# Substitutions in a Three-Helix Minibinder Against a Translational Repressor Toxin

The surface covered by the binder is mixed in character. Exposed strands and a neighbouring helix offer nonpolar side chains, a loop presents a tyrosine, and acidic residues lie around these patches. The target is the cytotoxic translational repressor of a toxin-antitoxin stability system from Methanomicrobiales. Toxins of this class are typically held in check by a partner antitoxin.

Target sequence: MKVNIDRRALQYVNDLPEKDRRIVKQHLLKLEDPYTAPDVELLQNGHCRMHIAHSYTAFFDVMPGGIVNILEVMTIEEAHKRYKRFGK

The binder is a minibinder of 93 residues, with three helices followed by a short strand and a C-terminal tail.

Starting binder sequence: MSEERRRRIREALERLREADREFAAIIERLARGEDVPDEEIARALSAWLVALDEYFTLSGRLVGFDPEKQIEPLIKFLKPYFKSDEYVDFRKQ

Computed backbone of the complex, before any changes:
Amino acid sequence: MKVNIDRRALQYVNDLPEKDRRIVKQHLLKLEDPYTAPDVELLQNGHCRMHIAHSYTAFFDVMPGGIVNILEVMTIEEAHKRYKRFGK
Amino acid sequence: MSEERRRRIREALERLREADREFAAIIERLARGEDVPDEEIARALSAWLVALDEYFTLSGRLVGFDPEKQIEPLIKFLKPYFKSDEYVDFRKQ
């Protein structure tokens, strides 16, 4: 699938410490096959969530026709504070 | 996990991938400037949403998804998507 990323989400990833940046980018590339990527869940609002290395969460959309749009990347702690009403 | 459940998951994934290919063909027609009827787009989108729900439900990755609530937001998002510069190709980064 084609994987796109929001410019702000990309900036966040590029600003991470070098080790975390590499790990996050490596996991985000797995979204070329979002249906078999590890630690992916489809949420009630239609967005998907991927947990990365027990440290980060990526929110993305799977679009019909083989397109993935990465919306946001943040720490798991930030995700819990911001999106608590989505359940886990 | 039983072999029967694994088979059902694989079949659901195959249907989901087929729905993706069918919608990609609609996207290509739209990109060529063809006038694809709204009814055809809606049917393909509905089929894809049903397949998505089935796959994620069977694979245990679903958190309360409702396919019927997703149709209008996806149509609204798709129409401007092809003209947005807010997204970049991740592999080129």

All structures and all changes in binding described here are computed by a structure prediction model, not measured in the laboratory. Each candidate is compared with the template, the best-ranked design up to that point.

## 1. Candidate L52I

Leu52 lies in the binder's second helix, where it makes nonpolar contact with Leu42 on a target strand. The substitution exchanges it for isoleucine.

Swapping in L52I is predicted to leave an equally good binder of the target, and the template stays as it was. Ile52 only grazes the target's Tyr35 and Leu42. The two side chains are equal in size and both nonpolar, which probably explains the small effect.

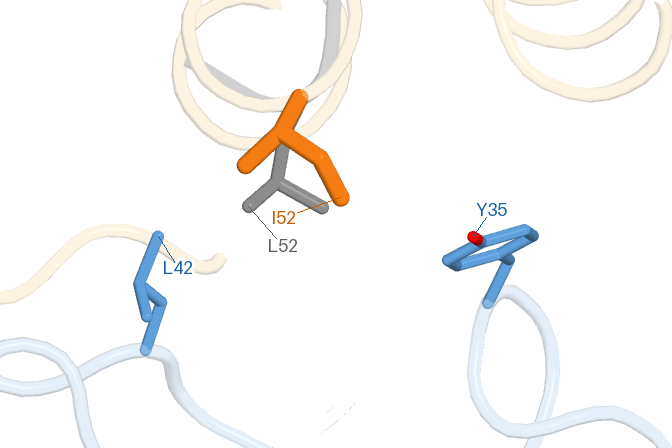
Close-up of L52I, with the old side chain in gray, the new one in orange, and the target's Tyr35 and Leu42 in blue. Each close-up shows one of several predicted models, with close polar atoms joined by dashes; a bond that most other predictions lack is treated as absent in the text.

## 2. Candidate V88I

Val88 sits in the binder's short strand. Its backbone pairs with that of the target's Ile5, and its side chain rests against the target's Arg7. The substitution, to isoleucine, adds one carbon.

Set against the template, V88I is predicted to match it, and the template is retained. The pairing with Ile5 persists and Ile88 also reaches the target's Leu10, while a backbone bond between the binder's Glu86 and Arg7 disappears. The gain and the loss may offset each other.

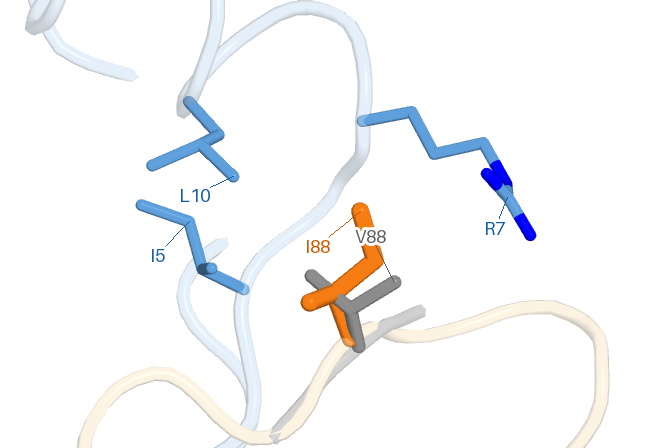
Close-up of V88I with the target's Ile5, Arg7 and Leu10.

## 3. Candidate R17L

Arg17, in the binder's first helix, forms a salt bridge with Asp33 in a target loop. The substitution puts leucine in its place.

In the event of R17L, affinity for the target will probably decrease, so the template is unchanged. Leu17 lies against the target's Tyr35 instead, and Asp33 loses its charged partner. The likely reason is that an uncharged side chain cannot replace the salt bridge.

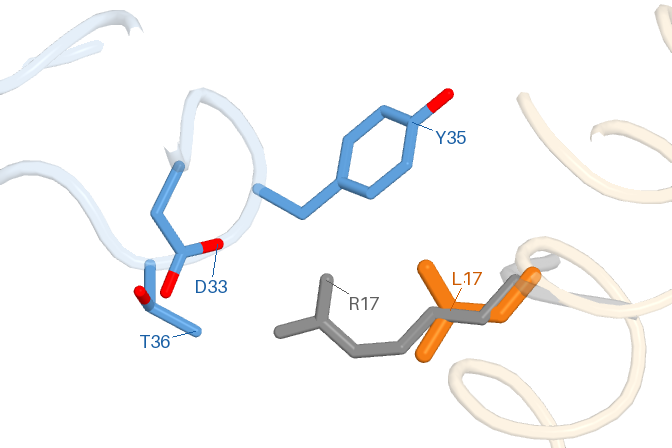
Close-up of R17L with the target's Asp33, Tyr35 and Thr36.

## 4. Candidate F90W

Phe90 follows the binder's strand. Its ring sits among the target's Val3, Ile5, Leu10, Lys25, Leu28 and Leu29, and its backbone pairs with that of Val3. The substitution brings in tryptophan, a larger aromatic residue.

F90W may render the binder, relative to the template, equally potent at binding the target, by prediction; it is not carried forward. Trp90 keeps most of these neighbours but loses Leu10 and the backbone pairing. Since both residues are large and aromatic, the nonpolar contact is probably largely preserved.

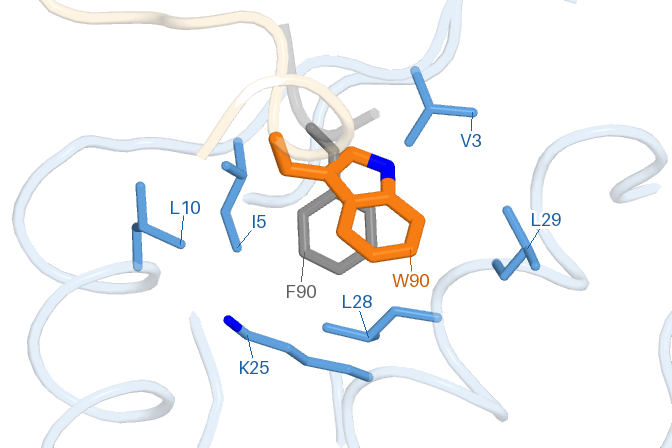
Close-up of F90W with the target's Val3, Ile5, Leu10, Lys25, Leu28 and Leu29.

## 5. Candidate Q93F

Gln93 is the binder's last residue and touches Leu10 on a target helix. The substitution replaces this polar side chain with phenylalanine.

The binder carrying Q93F is predicted to match the template in binding the target, and the template stands. Phe93 moves its contact to the target's Ile5, while backbone bonds from the binder's Asp85 and Glu86 to Arg7 are lost. A new nonpolar contact may compensate for those losses, though the contacts do not settle the matter.

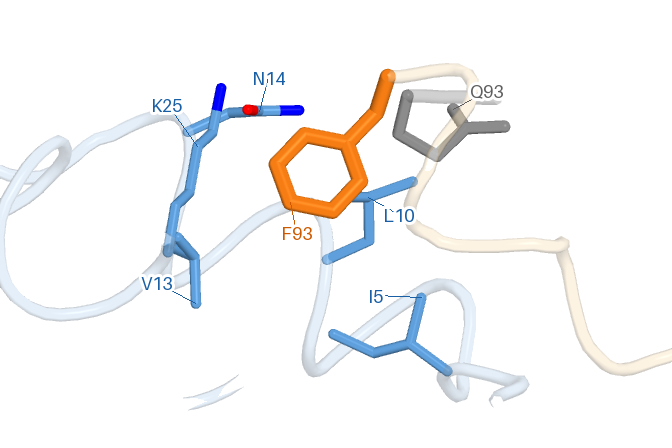
Close-up of Q93F with the target's Ile5, Leu10, Val13, Asn14 and Lys25.

## 6. Candidate E86R

Glu86 lies in the loop between the binder's third helix and its strand. Its backbone pairs with that of the target's Arg7, but its acidic side chain sits near the target's Asp6, which carries the same charge. The substitution reverses the binder's charge with arginine.

In terms of binding, E86R is predicted to be an improvement over the template, and it becomes the new template. Arg86 forms a salt bridge with Asp6 and keeps the backbone pairing with Arg7. Replacing a repulsion with an attraction is the probable cause.

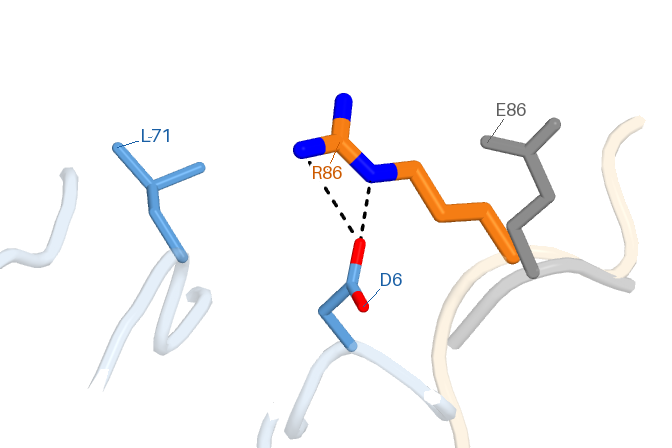
Close-up of E86R with the target's Asp6 and Leu71.

## 7. Candidate Q93E

The C-terminal position is revisited in the new template, where Gln93 still touches the target's Leu10. The substitution introduces glutamate, similar in size but negatively charged.

Swapping in Q93E is predicted to leave a weaker binder of the target, and the template with Arg86 is kept. Glu93 retains the contact with Leu10, so the listed contacts do not show an obvious loss at this site. A charge beside a nonpolar side chain is one plausible cost, and it is one that the uncharged Phe93 did not bring.

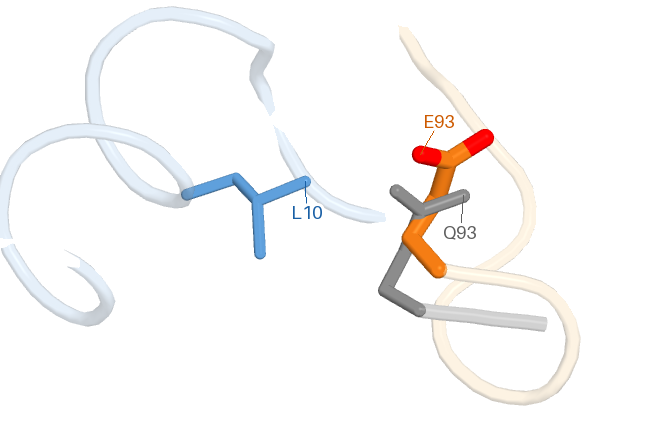
Close-up of Q93E with the target's Leu10.

## 8. Candidate R61P

Arg61 occupies the loop between the binder's second and third helices. Its side chain bonds to the backbone of the target's Tyr35, Ala37 and Val40 and also lies against Val40, while its own backbone pairs with Leu42. The substitution is to proline.

Set against the template, R61P is predicted to equal it, and the template does not change. Pro61 has no steady contact with the target, and the neighbouring Val63 loses its contacts with Glu41, Leu42 and Leu43. The contacts do not explain why so much can be lost without a predicted penalty.

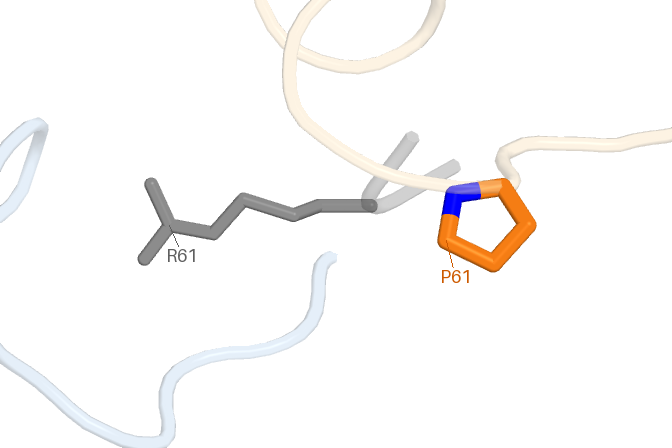
Close-up of R61P, with the old binder laid onto the new pose and no target residue close enough to be drawn.

## 9. Candidate V63Q

Val63, in the same binder loop, touches Glu41 and Leu43 on a target strand and pairs through its backbone with Leu42 between them. The substitution exchanges this nonpolar side chain for glutamine.

In the event of V63Q, affinity for the target will probably increase, and the candidate becomes the template. Gln63 forms a hydrogen bond with Glu41 while keeping the contact with Leu43 and the pairing with Leu42. A polar side chain probably suits the acidic Glu41 better than valine does.

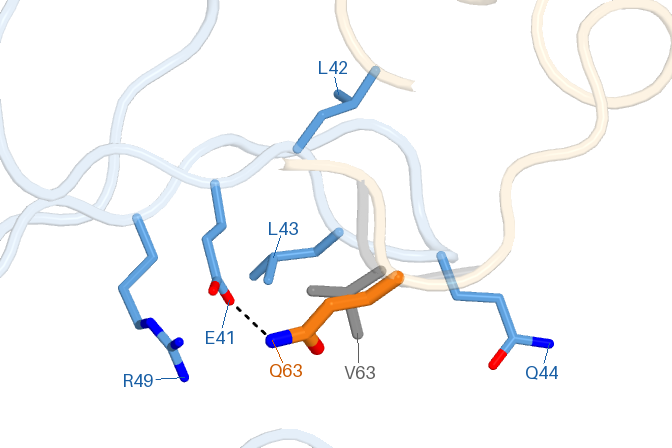
Close-up of V63Q with the target's Glu41, Leu42, Leu43, Gln44 and Arg49.

## 10. Candidate I27E

Ile27, in the binder's first helix, makes only light contact with the target's Met63, Pro64, Gly65 and Ile67. The substitution places a glutamate there.

I27E may render the binder, relative to the template, far less potent at binding the target, by prediction; the template remains. Glu27 still grazes Pro64, Gly65 and Ile67, but two nearby binder residues, Tyr81 and Phe82, lose contacts with Met63 and Ile67 respectively. A negative charge is probably poorly suited to these mostly nonpolar surroundings.

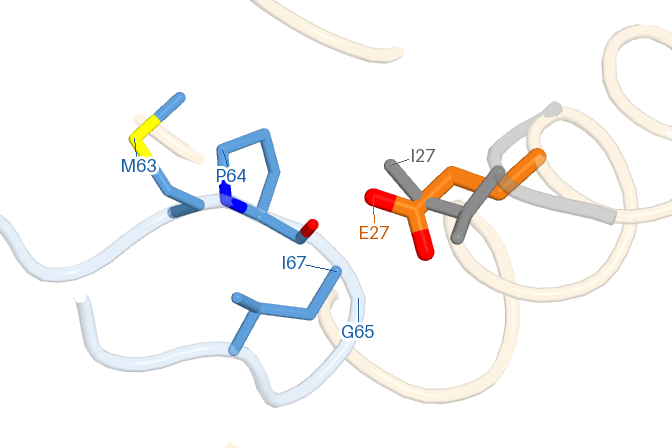
Close-up of I27E with the target's Met63, Pro64, Gly65 and Ile67.

## 11. Candidate R86H

In the template, Arg86 holds its salt bridge with the target's Asp6 and its backbone pairing with Arg7. The substitution is to histidine, a smaller side chain that is often uncharged.

The binder carrying R86H is predicted to underperform the template in binding the target, and Arg86 stays. His86 keeps only the backbone pairing. Losing the charged contact with Asp6 is the likely reason, though a few contacts elsewhere also change.

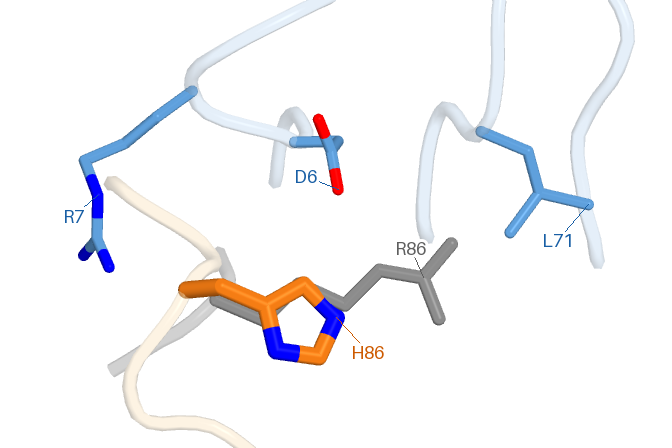
Close-up of R86H with the target's Asp6, Arg7 and Leu71.

## 12. Candidate R91H

Arg91, in the binder's C-terminal tail, forms a salt bridge with Glu32 on a target helix and lies against it. The substitution again tests histidine in place of arginine.

In terms of binding, R91H is predicted to be neither a gain nor a loss relative to the template, which is kept. His91 still touches Glu32 and adds contact with Val3, including a hydrogen bond to its backbone. These contacts may make up for the lost salt bridge.

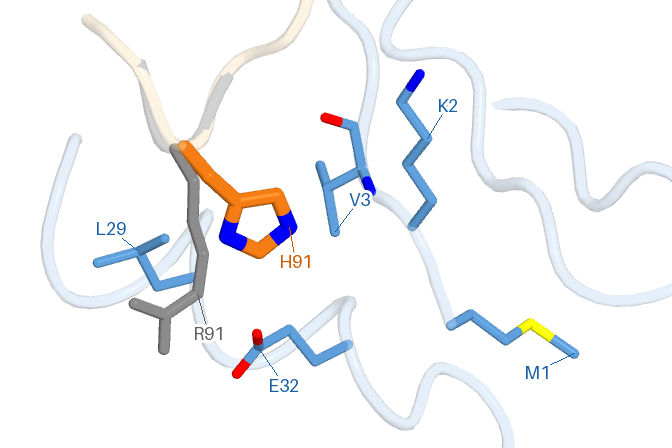
Close-up of R91H with the target's Met1, Lys2, Val3, Leu29 and Glu32.

## 13. Candidate Y87L

Tyr87, in the binder's strand, lies over the target's Ile5, Asp6, Asn69 and Leu71. The substitution removes the aromatic ring in favour of leucine.

Swapping in Y87L is predicted to leave a weaker binder of the target, and Tyr87 is retained in the template. Leu87 no longer reaches Leu71, and the binder's Tyr81 loses hydrogen bonds to Asn4 and Asn69. The smaller, non-aromatic side chain probably covers this patch less well.

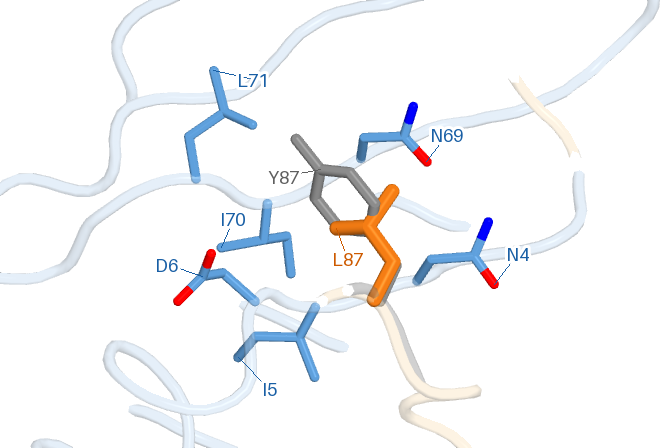
Close-up of Y87L with the target's Asn4, Ile5, Asp6, Asn69, Ile70 and Leu71.

## 14. Candidate Y87F

The same tyrosine, with the same four target neighbours, is now exchanged for phenylalanine. This substitution keeps the ring and removes only the hydroxyl group.

Set against the template, Y87F is predicted to outperform it, and it is carried forward as the new template. Phe87 keeps all four neighbours and adds Asn4. The ring appears to matter here, whereas the polar hydroxyl, which has no listed hydrogen bond to the target, seems dispensable.

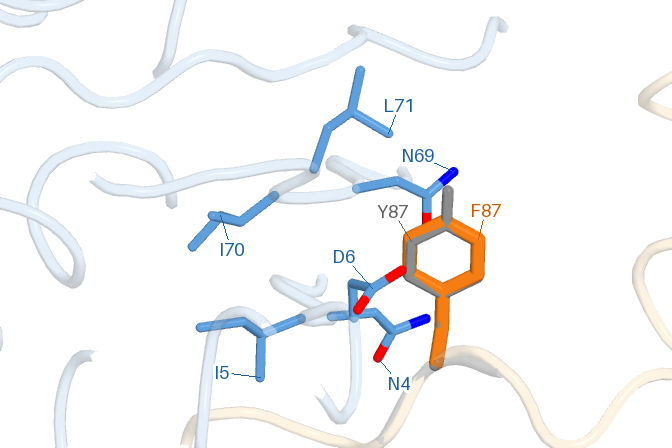
Close-up of Y87F with the target's Asn4, Ile5, Asp6, Asn69, Ile70 and Leu71.

## 15. Candidate R91M

Arg91 still forms its salt bridge with the target's Glu32. The substitution is to methionine, which is long but uncharged.

In the event of R91M, affinity for the target will probably decrease, and by a large margin; the template is unchanged. Met91 makes no steady contact with the target. The loss of a polar partner for Glu32 is the likely cause, since His91 kept a contact there.

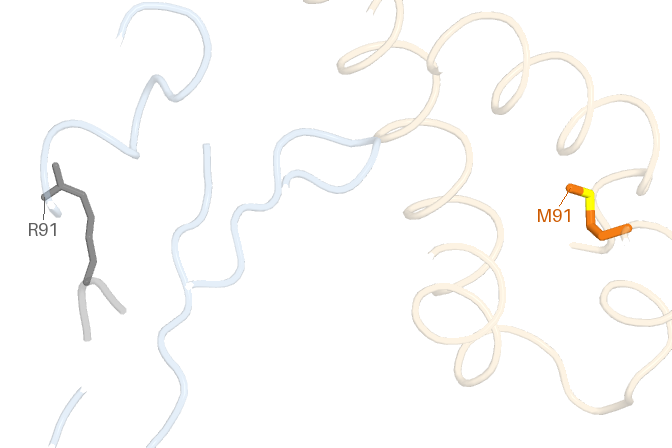
Close-up of R91M, with the old binder laid onto the new pose and no target residue close enough to be drawn.

## 16. Candidate Y81M

Tyr81, in the binder's third helix, forms hydrogen bonds with the target's Asn4 and Asn69 and lies against Met63, Ile67 and Asn69. The substitution brings in methionine.

Y81M may render the binder, relative to the template, less potent at binding the target, by prediction, so Tyr81 remains. Met81 only skims Ile67 and Asn69. Methionine cannot supply the hydroxyl group, and the loss of both hydrogen bonds probably accounts for the decline.

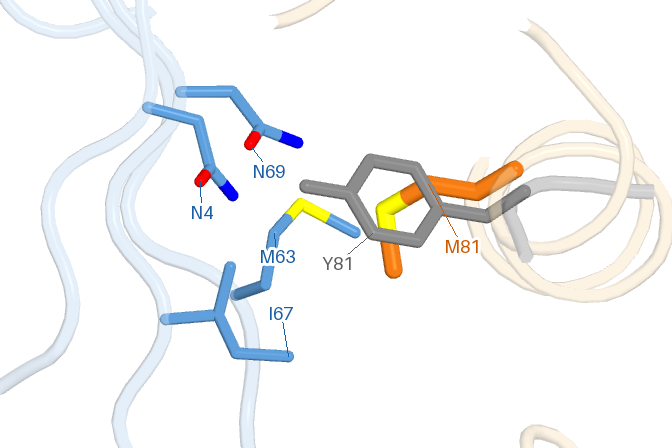
Close-up of Y81M with the target's Asn4, Met63, Ile67 and Asn69.

## 17. Candidate D66E

Asp66, in the loop before the binder's third helix, has no steady contact with the target. The substitution to glutamate lengthens the side chain and preserves its charge.

The binder carrying D66E is predicted to match the template in binding the target, and the template stands. Glu66 makes no more than a glancing contact with the target's Gln44. A like-charged change at the margin of the interface would be expected to matter little.

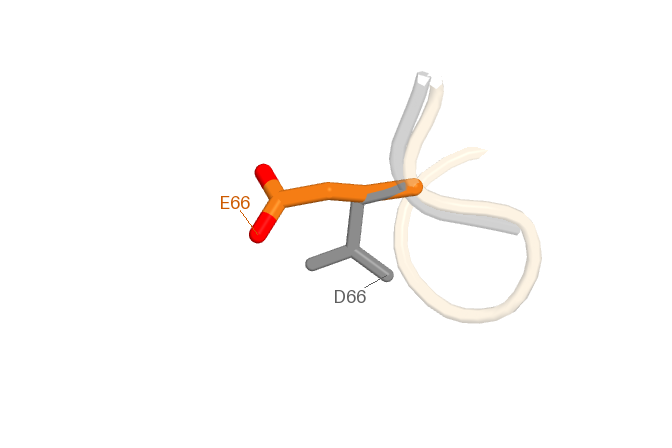
Close-up of D66E, with no target residue close enough to be drawn.

## 18. Candidate R86Y

Arg86 continues to pair with the target's Asp6 by charge and with Arg7 through the backbone. The substitution is to tyrosine, which is aromatic and uncharged.

In terms of binding, R86Y is predicted to be a large step backward from the template, which is kept. Tyr86 holds the backbone pairing but loses the salt bridge, as His86 did. The missing positive charge is again the probable reason.

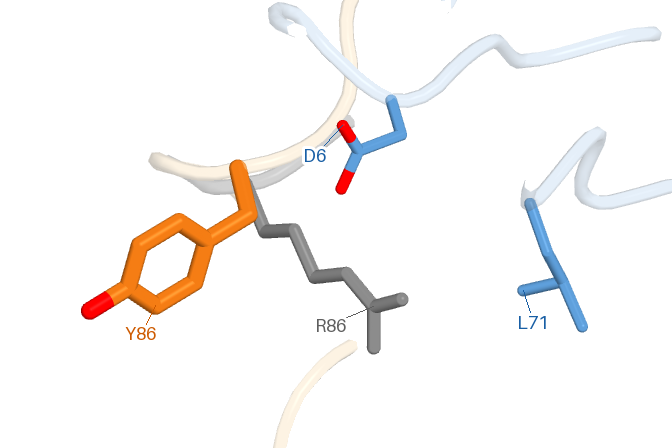
Close-up of R86Y with the target's Asp6 and Leu71.

## The Best Design and What the Target Favors

The best-ranked design is the template that emerges from candidate 14. It carries E86R, V63Q and Y87F, and is predicted to bind far better than the starting binder.

Best design sequence: MSEERRRRIREALERLREADREFAAIIERLARGEDVPDEEIARALSAWLVALDEYFTLSGRLQGFDPEKQIEPLIKFLKPYFKSDRFVDFRKQ

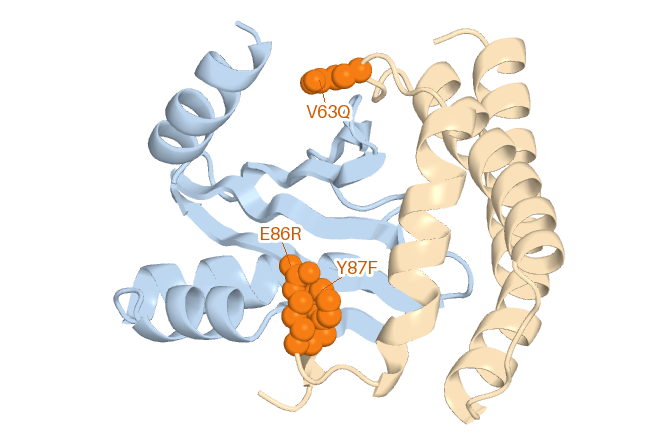
The whole final complex, with the target in pale blue, the binder in pale orange, and the side chains that differ from the start as orange spheres.

The predictions favor a binder that answers the target's acidic residues with suitable partners. Position 86 wants arginine beside Asp6; glutamate, histidine and tyrosine all rank lower there. Arginine at position 17 suits Asp33, and leucine does not replace it. Near Glu32, position 91 accepts arginine or histidine but not methionine. At position 63, glutamine is favored over valine beside Glu41.

The strands want aromatic contact. Position 87 favors phenylalanine over tyrosine, and tyrosine over leucine, while position 90 accepts phenylalanine or tryptophan. Position 81 appears to need tyrosine's combination of ring and hydroxyl, since methionine ranks lower.

Negative charge is best avoided at position 27 and, less severely, at position 93, where glutamine and phenylalanine rank alike. Positions 52, 88 and 66 tolerate the conservative changes tried. Position 61 tolerates proline despite the lost contacts, a reminder that contact lists alone do not predict every outcome. Whether any of these designs truly binds remains to be tested.